# Reshaping a minibinder along a chemotaxis protein's helix

The surface this binder covers is a long helical strip, rich in alanine and dotted with larger hydrophobic and polar side chains. Glutamates mark one end, and a short loop lies beside the other. It belongs to a chemotaxis protein from Xanthomonas vasicola pv. vasculorum.

Target sequence, possibly a single domain: MDAAKASLLAINTEIKRLAQAAANGDFSQRGDAARFKHDSARMINNLNAMMDVSDRNLGKLSELLASLAEGDLTARLDGHYNGVFARMRDDANATATQLAGIVGRIQQAASSITGSASEIAAGNNDLSQRTEQQAANLEETAASMEELTSTVKQNA

The 93-residue binder laid two helices along this strip.

Starting sequence: RRRRQRRRIRRLLRELLERLEEQEAVARRIARLAAEGARIVREFDSIVDNGTWTRPEVIRYRRRLRGTKARLLRSIAELRELDREIREITARI

In silico complex, binder last:
């Protein structure tokens, strides 16, 4: 096989390897541009740059999602992003903001329910306390009346 | 690591939902106990106003009211504990 065919096979194999890695979600793979010359080396360098950008940006997104999972709803992507990665940053940050808002509203609703129930119970407790005192006074009056009745019957 | 973090998120959210359901149930129980207390008070006031009360009736009304008040106070304490737990879960999220 002549040198031109061997070179074309080598570059084609390397491009296929990197493309397959990216398709499988593996952005850690790189080509060795030093193995190639001129346009072929430039192609490998361009693919490596693509892998670098994808790996870095997806890594930062993964870090944001990890922070959200640990309950840090203040985590944001605040770096410079281009194209689809900028939209991804904006959507991820908007999602984090919405989650923080939802959790805050849930906490406010729960506190409002507790406050309202406590107010209802306090009003009922006050009314019940006054009524219980009145009942205790009537019970004492009834006991005194029973004593008087018993005394009258004995003297009869 | 991503699977572990997803399981942690699911666990925290499930726990929050459970506490919110418990809070709702306790709040409804407080409303029922408050209504029961108010009814007991109205019935007692009626026999006092009409002059038809007897000593055993007064003793029974006093016992019922005290029991309702005790249950209400226990339910309020439960609600306050749930509120504290909800705040703790929310802070971790």
């Amino acid at each position: 096989m002549d040198a031109a065919k061997a070179s074309l096979l080598a570059i084609n194999t390397e491009i296929k390897r990197l493309a397959q890695a990216a398709a499988n979600g593996d952005f850690s793979q790189r080509g060795d541009a030093a193995r190639f010359k001129h346009d072929s080396a430039r192609m490998i360098n361009n693919l490596n740059a693509m892998m670098d950008v994808s790996d870095r940006n997806l890594g930062k997104l993964s870090e944001l999602l990890a922070s959200l999972a640990e309950g840090d709803l203040t985590a944001r992507l605040d770096g410079h992003y281009n194209g689809v990665f900028a939209r991804m940053r904006d959507d991820a940050n908007a999602t984090a903001t919405q989650l923080a808002g939802i959790v805050g509203r849930i906490q406010q609703a729960a506190s409002s329910i507790t406050g309202s129930a406590s107010e209802i119970a306090a009003g009922n407790n006050d009314l019940s306390q006054r009524t219980e005192q009145q009942a205790a006074n009537l019970e004492e009056t009834a006991a005194s009346m029973e004593e008087l009745t018993s005394t009258v019957k004995q003297n009869a | 690591r991503r699977r572990r973090q997803r399981r942690r998120i699911r666990r925290l959210l499930r726990e929050l939902l459970e506490r919110l359901e418990e809070q709702e149930a306790v709040a409804r129980r407080i409303a029922r106990l408050a209504a029961e207390g108010a009814r007991i008070v109205r019935e007692f006031d009626s026999i006092v106003d009409n002059g038809t009360w007897t000593r055993p009736e007064v003793i029974r009304y006093r016992r019922r009211l005290r029991g309702t008040k005790a249950r209400l106070l226990r339910s309020i304490a439960e609600l306050r504990e749930l509120d504290r737990e909800i705040r703790e879960i929310t802070a971790r999220i």

All structures and outcomes here were computed, and none was measured in an experiment. Each round made swaps in the reference, the best binder so far, and was compared with it.

## Round 1: D45T, I59V, L65R, R66E

Swapping D to T at position 45, I to V at 59, L to R at 65 and R to E at 66 weakened predicted binding. Binder L65 had rested on target S128 and T131, and binder R66 had formed a salt bridge with target E132. The variant could not be placed reliably, but charge repulsion at position 66 may have contributed.

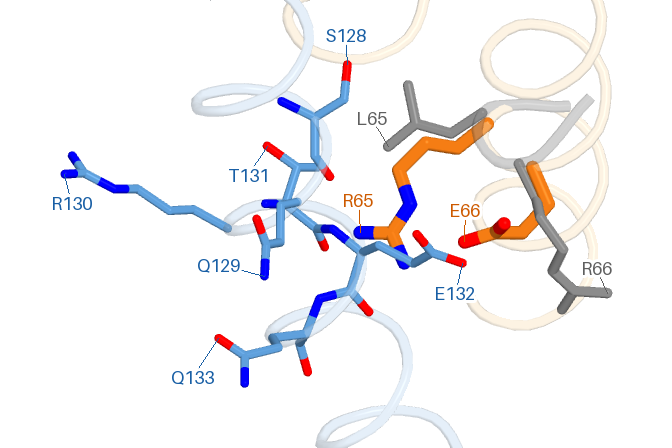
L to R at position 65 and R to E at 66, overlaid on the earlier pose near target S128, T131 and E132, with old side chains gray, new ones orange and target residues blue. Throughout, dashed lines are the polar contacts of just the one model drawn; only those that persist from model to model count as bonds in the text.

## Round 2: R8E, Q23E, L65Q, L72F

With R to E at position 8, Q to E at 23, L to Q at 65 and L to F at 72, predicted binding was weaker. Binder Q23 had hydrogen-bonded to target T114 and the backbone of target A110. Glutamate lacks glutamine's hydrogen-bond donor, one possible cause among four swaps, though the new contacts were uncertain.

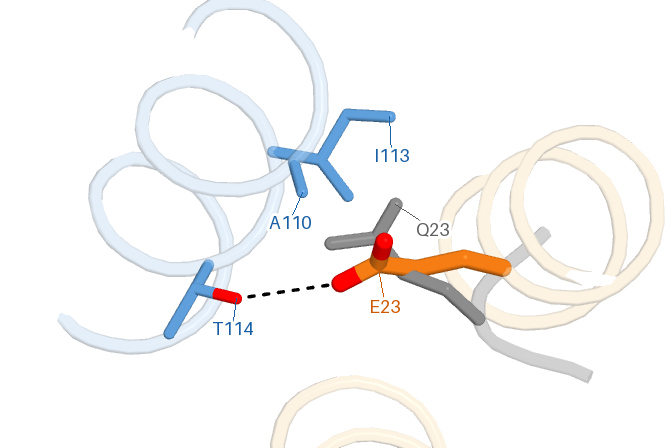
Q to E at position 23, beside target A110, I113 and T114.

## Round 3: R55K, I59A

R to K at position 55 and I to A at 59 left predicted binding about the same. The lysine kept contact with target A142 and added a salt bridge to E146, while the alanine largely let go of target E139. Gain and loss may have cancelled, and the starting design remained the reference.

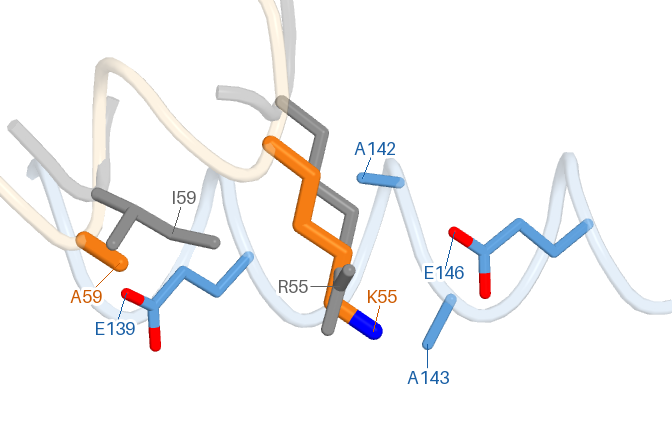
R to K at position 55 and I to A at 59, near target E139, A142 and E146.

## Round 4: L72I, D83E

L to I at position 72 and D to E at 83 made predicted binding much stronger, giving a new reference. Isoleucine sat against target A121 and N124, as leucine had. Glutamate, one carbon longer than aspartate, kept the hydrogen bond to target T114 and also reached A110. That reach may have helped, though neither swap was tested alone. Elsewhere, binder L20 gained packing against target A109 and A110.

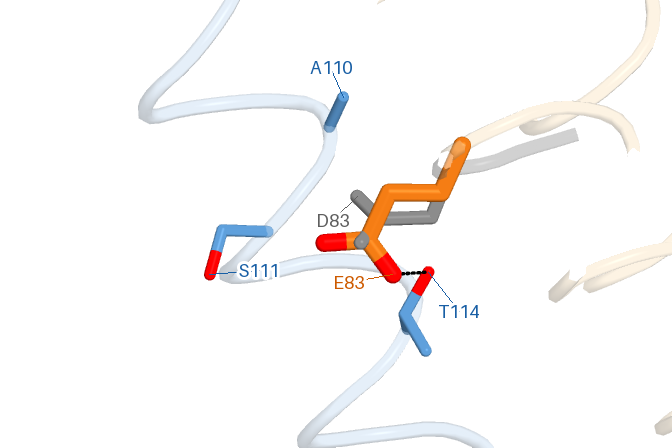
D to E at position 83, with target A110, S111 and T114.

## Round 5: R55Y, R62K

After R to Y at position 55 and R to K at 62, predicted binding was far weaker. Binder R55 had touched target A142, and binder R62 had bridged both target E132 and E139. No dependable arrangement emerged, but lysine may be less able than arginine's broad charged tip to span two acids.

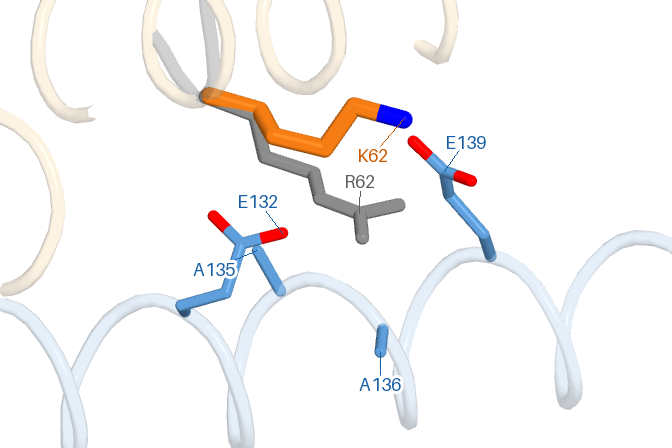
R to K at position 62, overlaid on the earlier pose near target E132 and E139.

## Round 6: L33I, V58F

L to I at position 33 and V to F at 58 weakened predicted binding sharply. Binder L33 had made no consistent target contact, whereas V58 had nestled against target A135, L138 and E139. An aromatic ring may not fit there, although the variant's placement was too uncertain to tell.

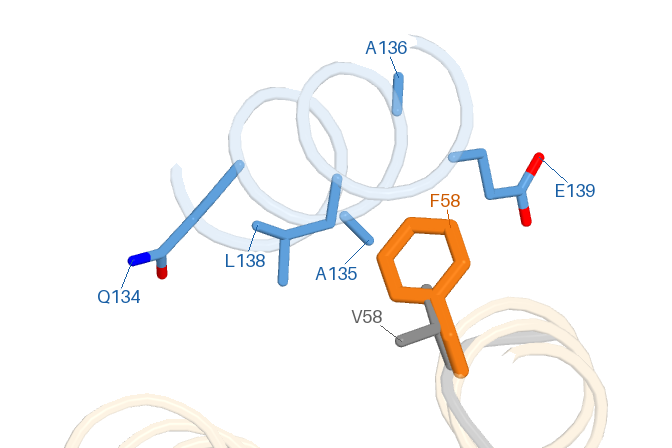
V to F at position 58, overlaid on the earlier pose against target A135, L138 and E139.

## Round 7: L20F, V58R, E83T, I93M

This round combined L to F at position 20, V to R at 58, E to T at 83 and I to M at 93, and predicted binding was much weaker. The complex was not modelled reliably. Position 58 again received a large side chain, and threonine may have been too short to preserve glutamate's contacts with target A110 and T114.

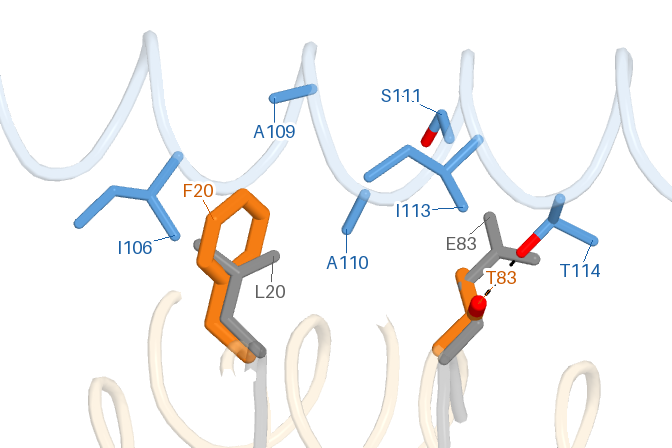
L to F at position 20 and E to T at 83, around target A109, A110 and T114.

## Round 8: F44I, R66D, R87F, I93Y

F to I at position 44, R to D at 66, R to F at 87 and I to Y at 93 gave far weaker predicted binding. With no trustworthy structure, the suspects include losing the ring that had covered target T131, Q134, A135 and L138, and again putting an acid near target E132.

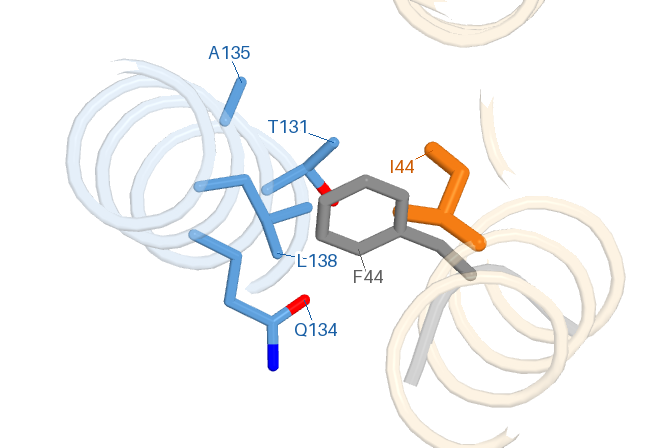
F to I at position 44, facing target T131, Q134, A135 and L138.

## Round 9: Q5D, I9L, A34S, L65V

Q to D at position 5, I to L at 9, A to S at 34 and L to V at 65 strengthened predicted binding, and all four were kept. Binder L9 retained the backbone hydrogen bond with target A69 and extended its packing to G71 and L73. Target E70 gained a hydrogen bond from binder D5's backbone and a salt bridge with binder R4. Position 65 shifted from target T131 to S128, while position 34 stayed marginal. A closer fit around the target's loop may explain the gain.

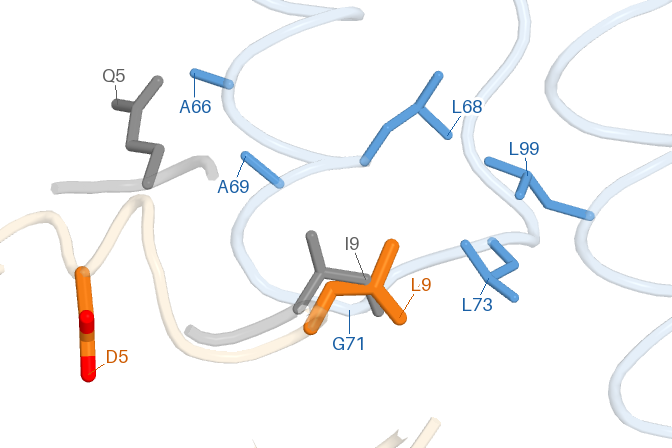
I to L at position 9 and Q to D at 5, near target A69, G71 and L73.

## Round 10: R4H, I76A, L79A, I93M

With R to H at position 4, I to A at 76, L to A at 79 and I to M at 93, predicted binding was stronger, and this became the reference. Methionine kept the packing against target L73 and V103 and added a backbone-to-backbone hydrogen bond with L73. Both alanines gave up packing, but binder A79's backbone bonded to target T114, which binder R80 now touched too. Histidine traded the salt bridge with target E70 for a backbone hydrogen bond. No single swap can take the credit.

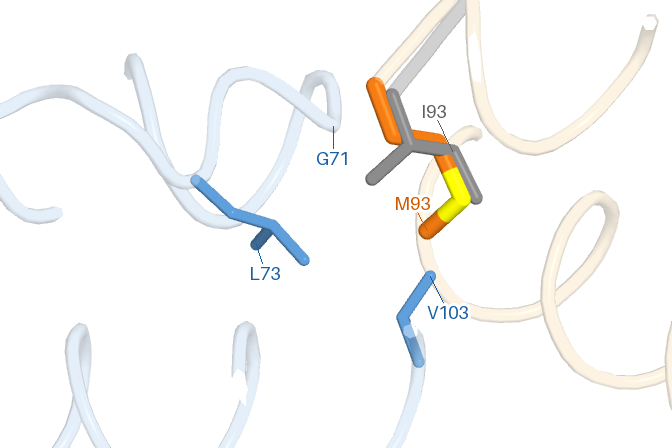
I to M at position 93, beside target G71, L73 and V103.

## Round 11: R7I, L16H, E24D, F44N

R to I at position 7, L to H at 16, E to D at 24 and F to N at 44 left predicted binding much weaker. Asparagine hydrogen-bonded to target Q134 but lost the ring's broad packing, plausibly a poor trade. The backbone hydrogen bonds from binder A79 and M93 to the target also disappeared.

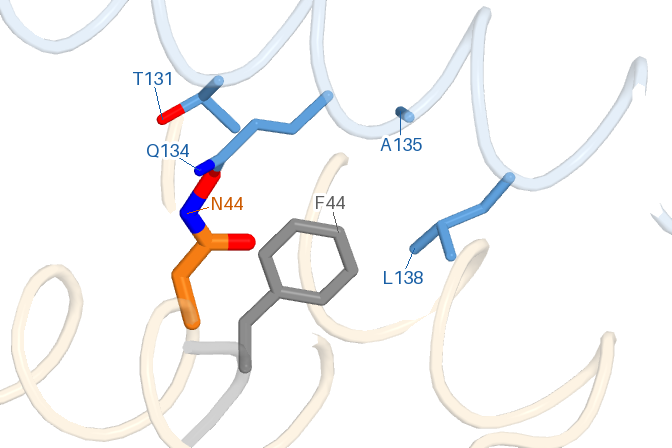
F to N at position 44, with target T131, Q134, A135 and L138.

## Round 12: R7Y, L9N, R55Q, R92K

After R to Y at position 7, L to N at 9, R to Q at 55 and R to K at 92, predicted binding was far weaker. Asparagine engaged target E70 in place of A69 and G71, and glutamine only grazed target A142. Losing leucine's nonpolar fit beside the loop may have mattered.

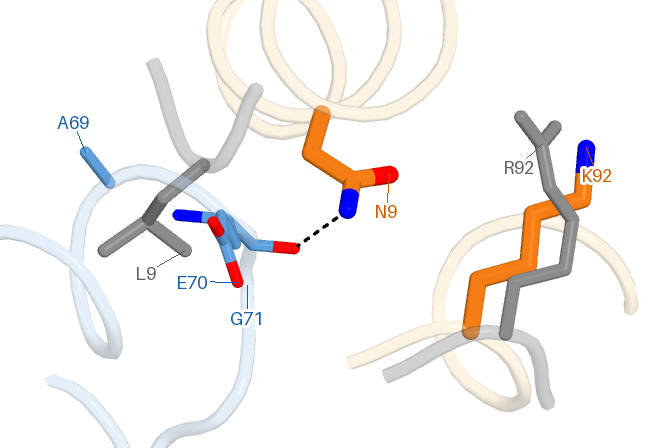
L to N at position 9 and R to K at 92 near target A69, E70 and G71, with the old binder overlaid on the new pose.

## Round 13: I59R, R92Q

I to R at position 59 and R to Q at 92 hardly changed predicted binding, so the reference stood. Both positions stayed peripheral, and target E139 switched salt-bridge partners from binder R62 to R55.

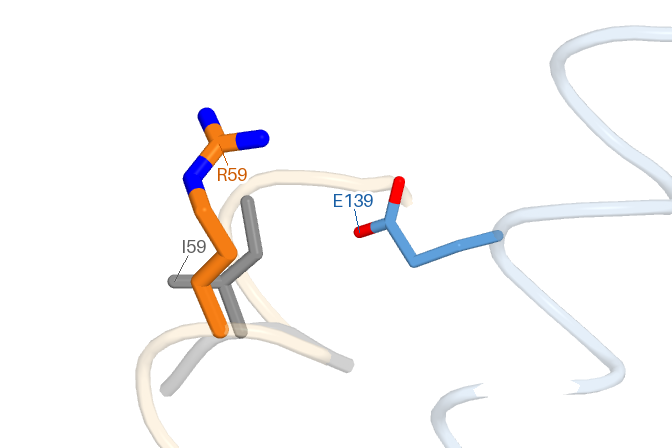
I to R at position 59, near target E139.

## Round 14: R3P, R6P

Swapping R to P at positions 3 and 6 gave similar predicted binding, and neither proline was kept. A backbone hydrogen bond to target E70 and packing against A66 and A69 faded, suggesting that these contacts contributed little.

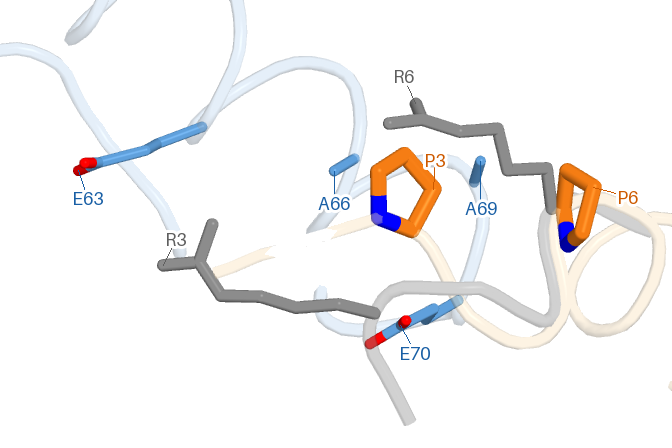
R to P at positions 3 and 6, beside target A66, A69 and E70.

## Round 15: G37M, R92Q

With G to M at position 37 and R to Q at 92, predicted binding held roughly steady, and the reference stayed. Methionine reached target N124, which also gained a hydrogen bond from binder S34. The contacts do not explain why this brought no benefit.

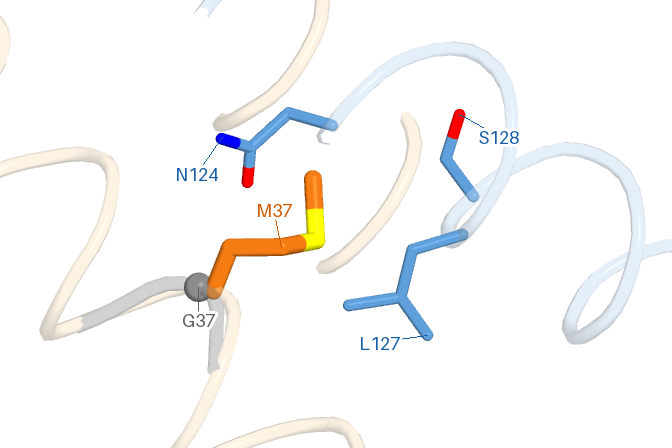
G to M at position 37, near target N124, L127 and S128.

## Round 16: R6P, G37M

R to P at position 6 and G to M at 37 left predicted binding essentially unchanged, and neither was adopted. Methionine met target N124 and S128 where glycine had made no steady contact, while proline only brushed target A69.

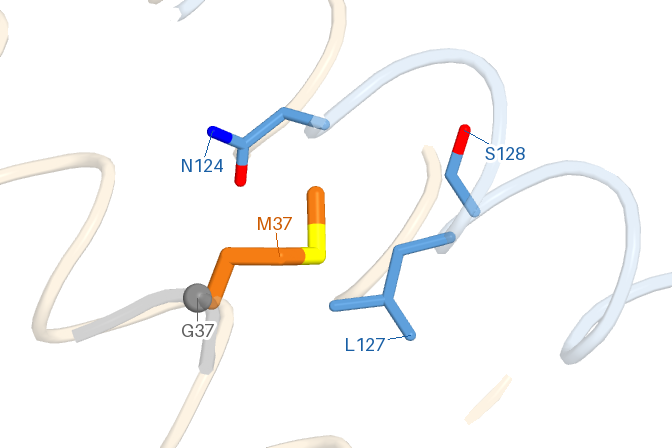
G to M at position 37, facing target N124, L127 and S128.

## The final design

The round 10 design was best overall, with much stronger predicted binding than the start. It carried the swaps from rounds 4, 9 and 10.

Final sequence: RRRHDRRRLRRLLRELLERLEEQEAVARRIARLSAEGARIVREFDSIVDNGTWTRPEVIRYRRRVRGTKARILRSAAEARELEREIREITARM

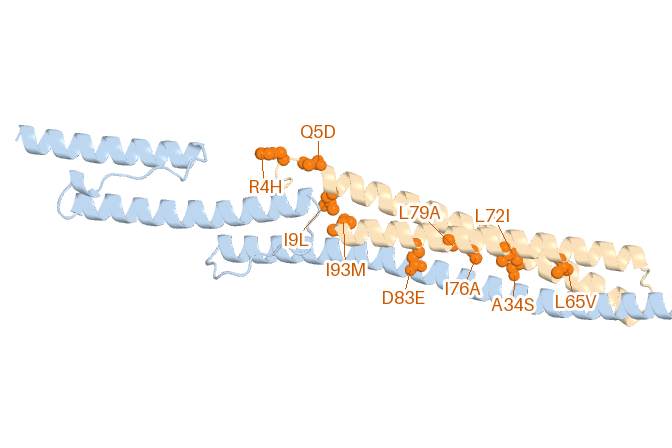
The final complex, with the target pale blue, the binder pale orange and side chains that differ from the start as orange spheres.

## What this target wants

At the target's loop, the predictions favor nonpolar side chains supported by backbone hydrogen bonds, as with binder L9 and M93. Mid-helix, they favor aliphatic packing from binder L20 and I72, with the long polar Q23 and E83 hydrogen-bonding to target T114. At the acidic end, they favor an aromatic binder F44, a compact V58, and arginines at 62 and 66 facing the target's glutamates.

Designs were predicted to bind more weakly when they included an acid at binder position 66, bulk at 58, lysine at 62, asparagine at 9 or no ring at 44. Those swaps always came with others, so each warning remains an inference.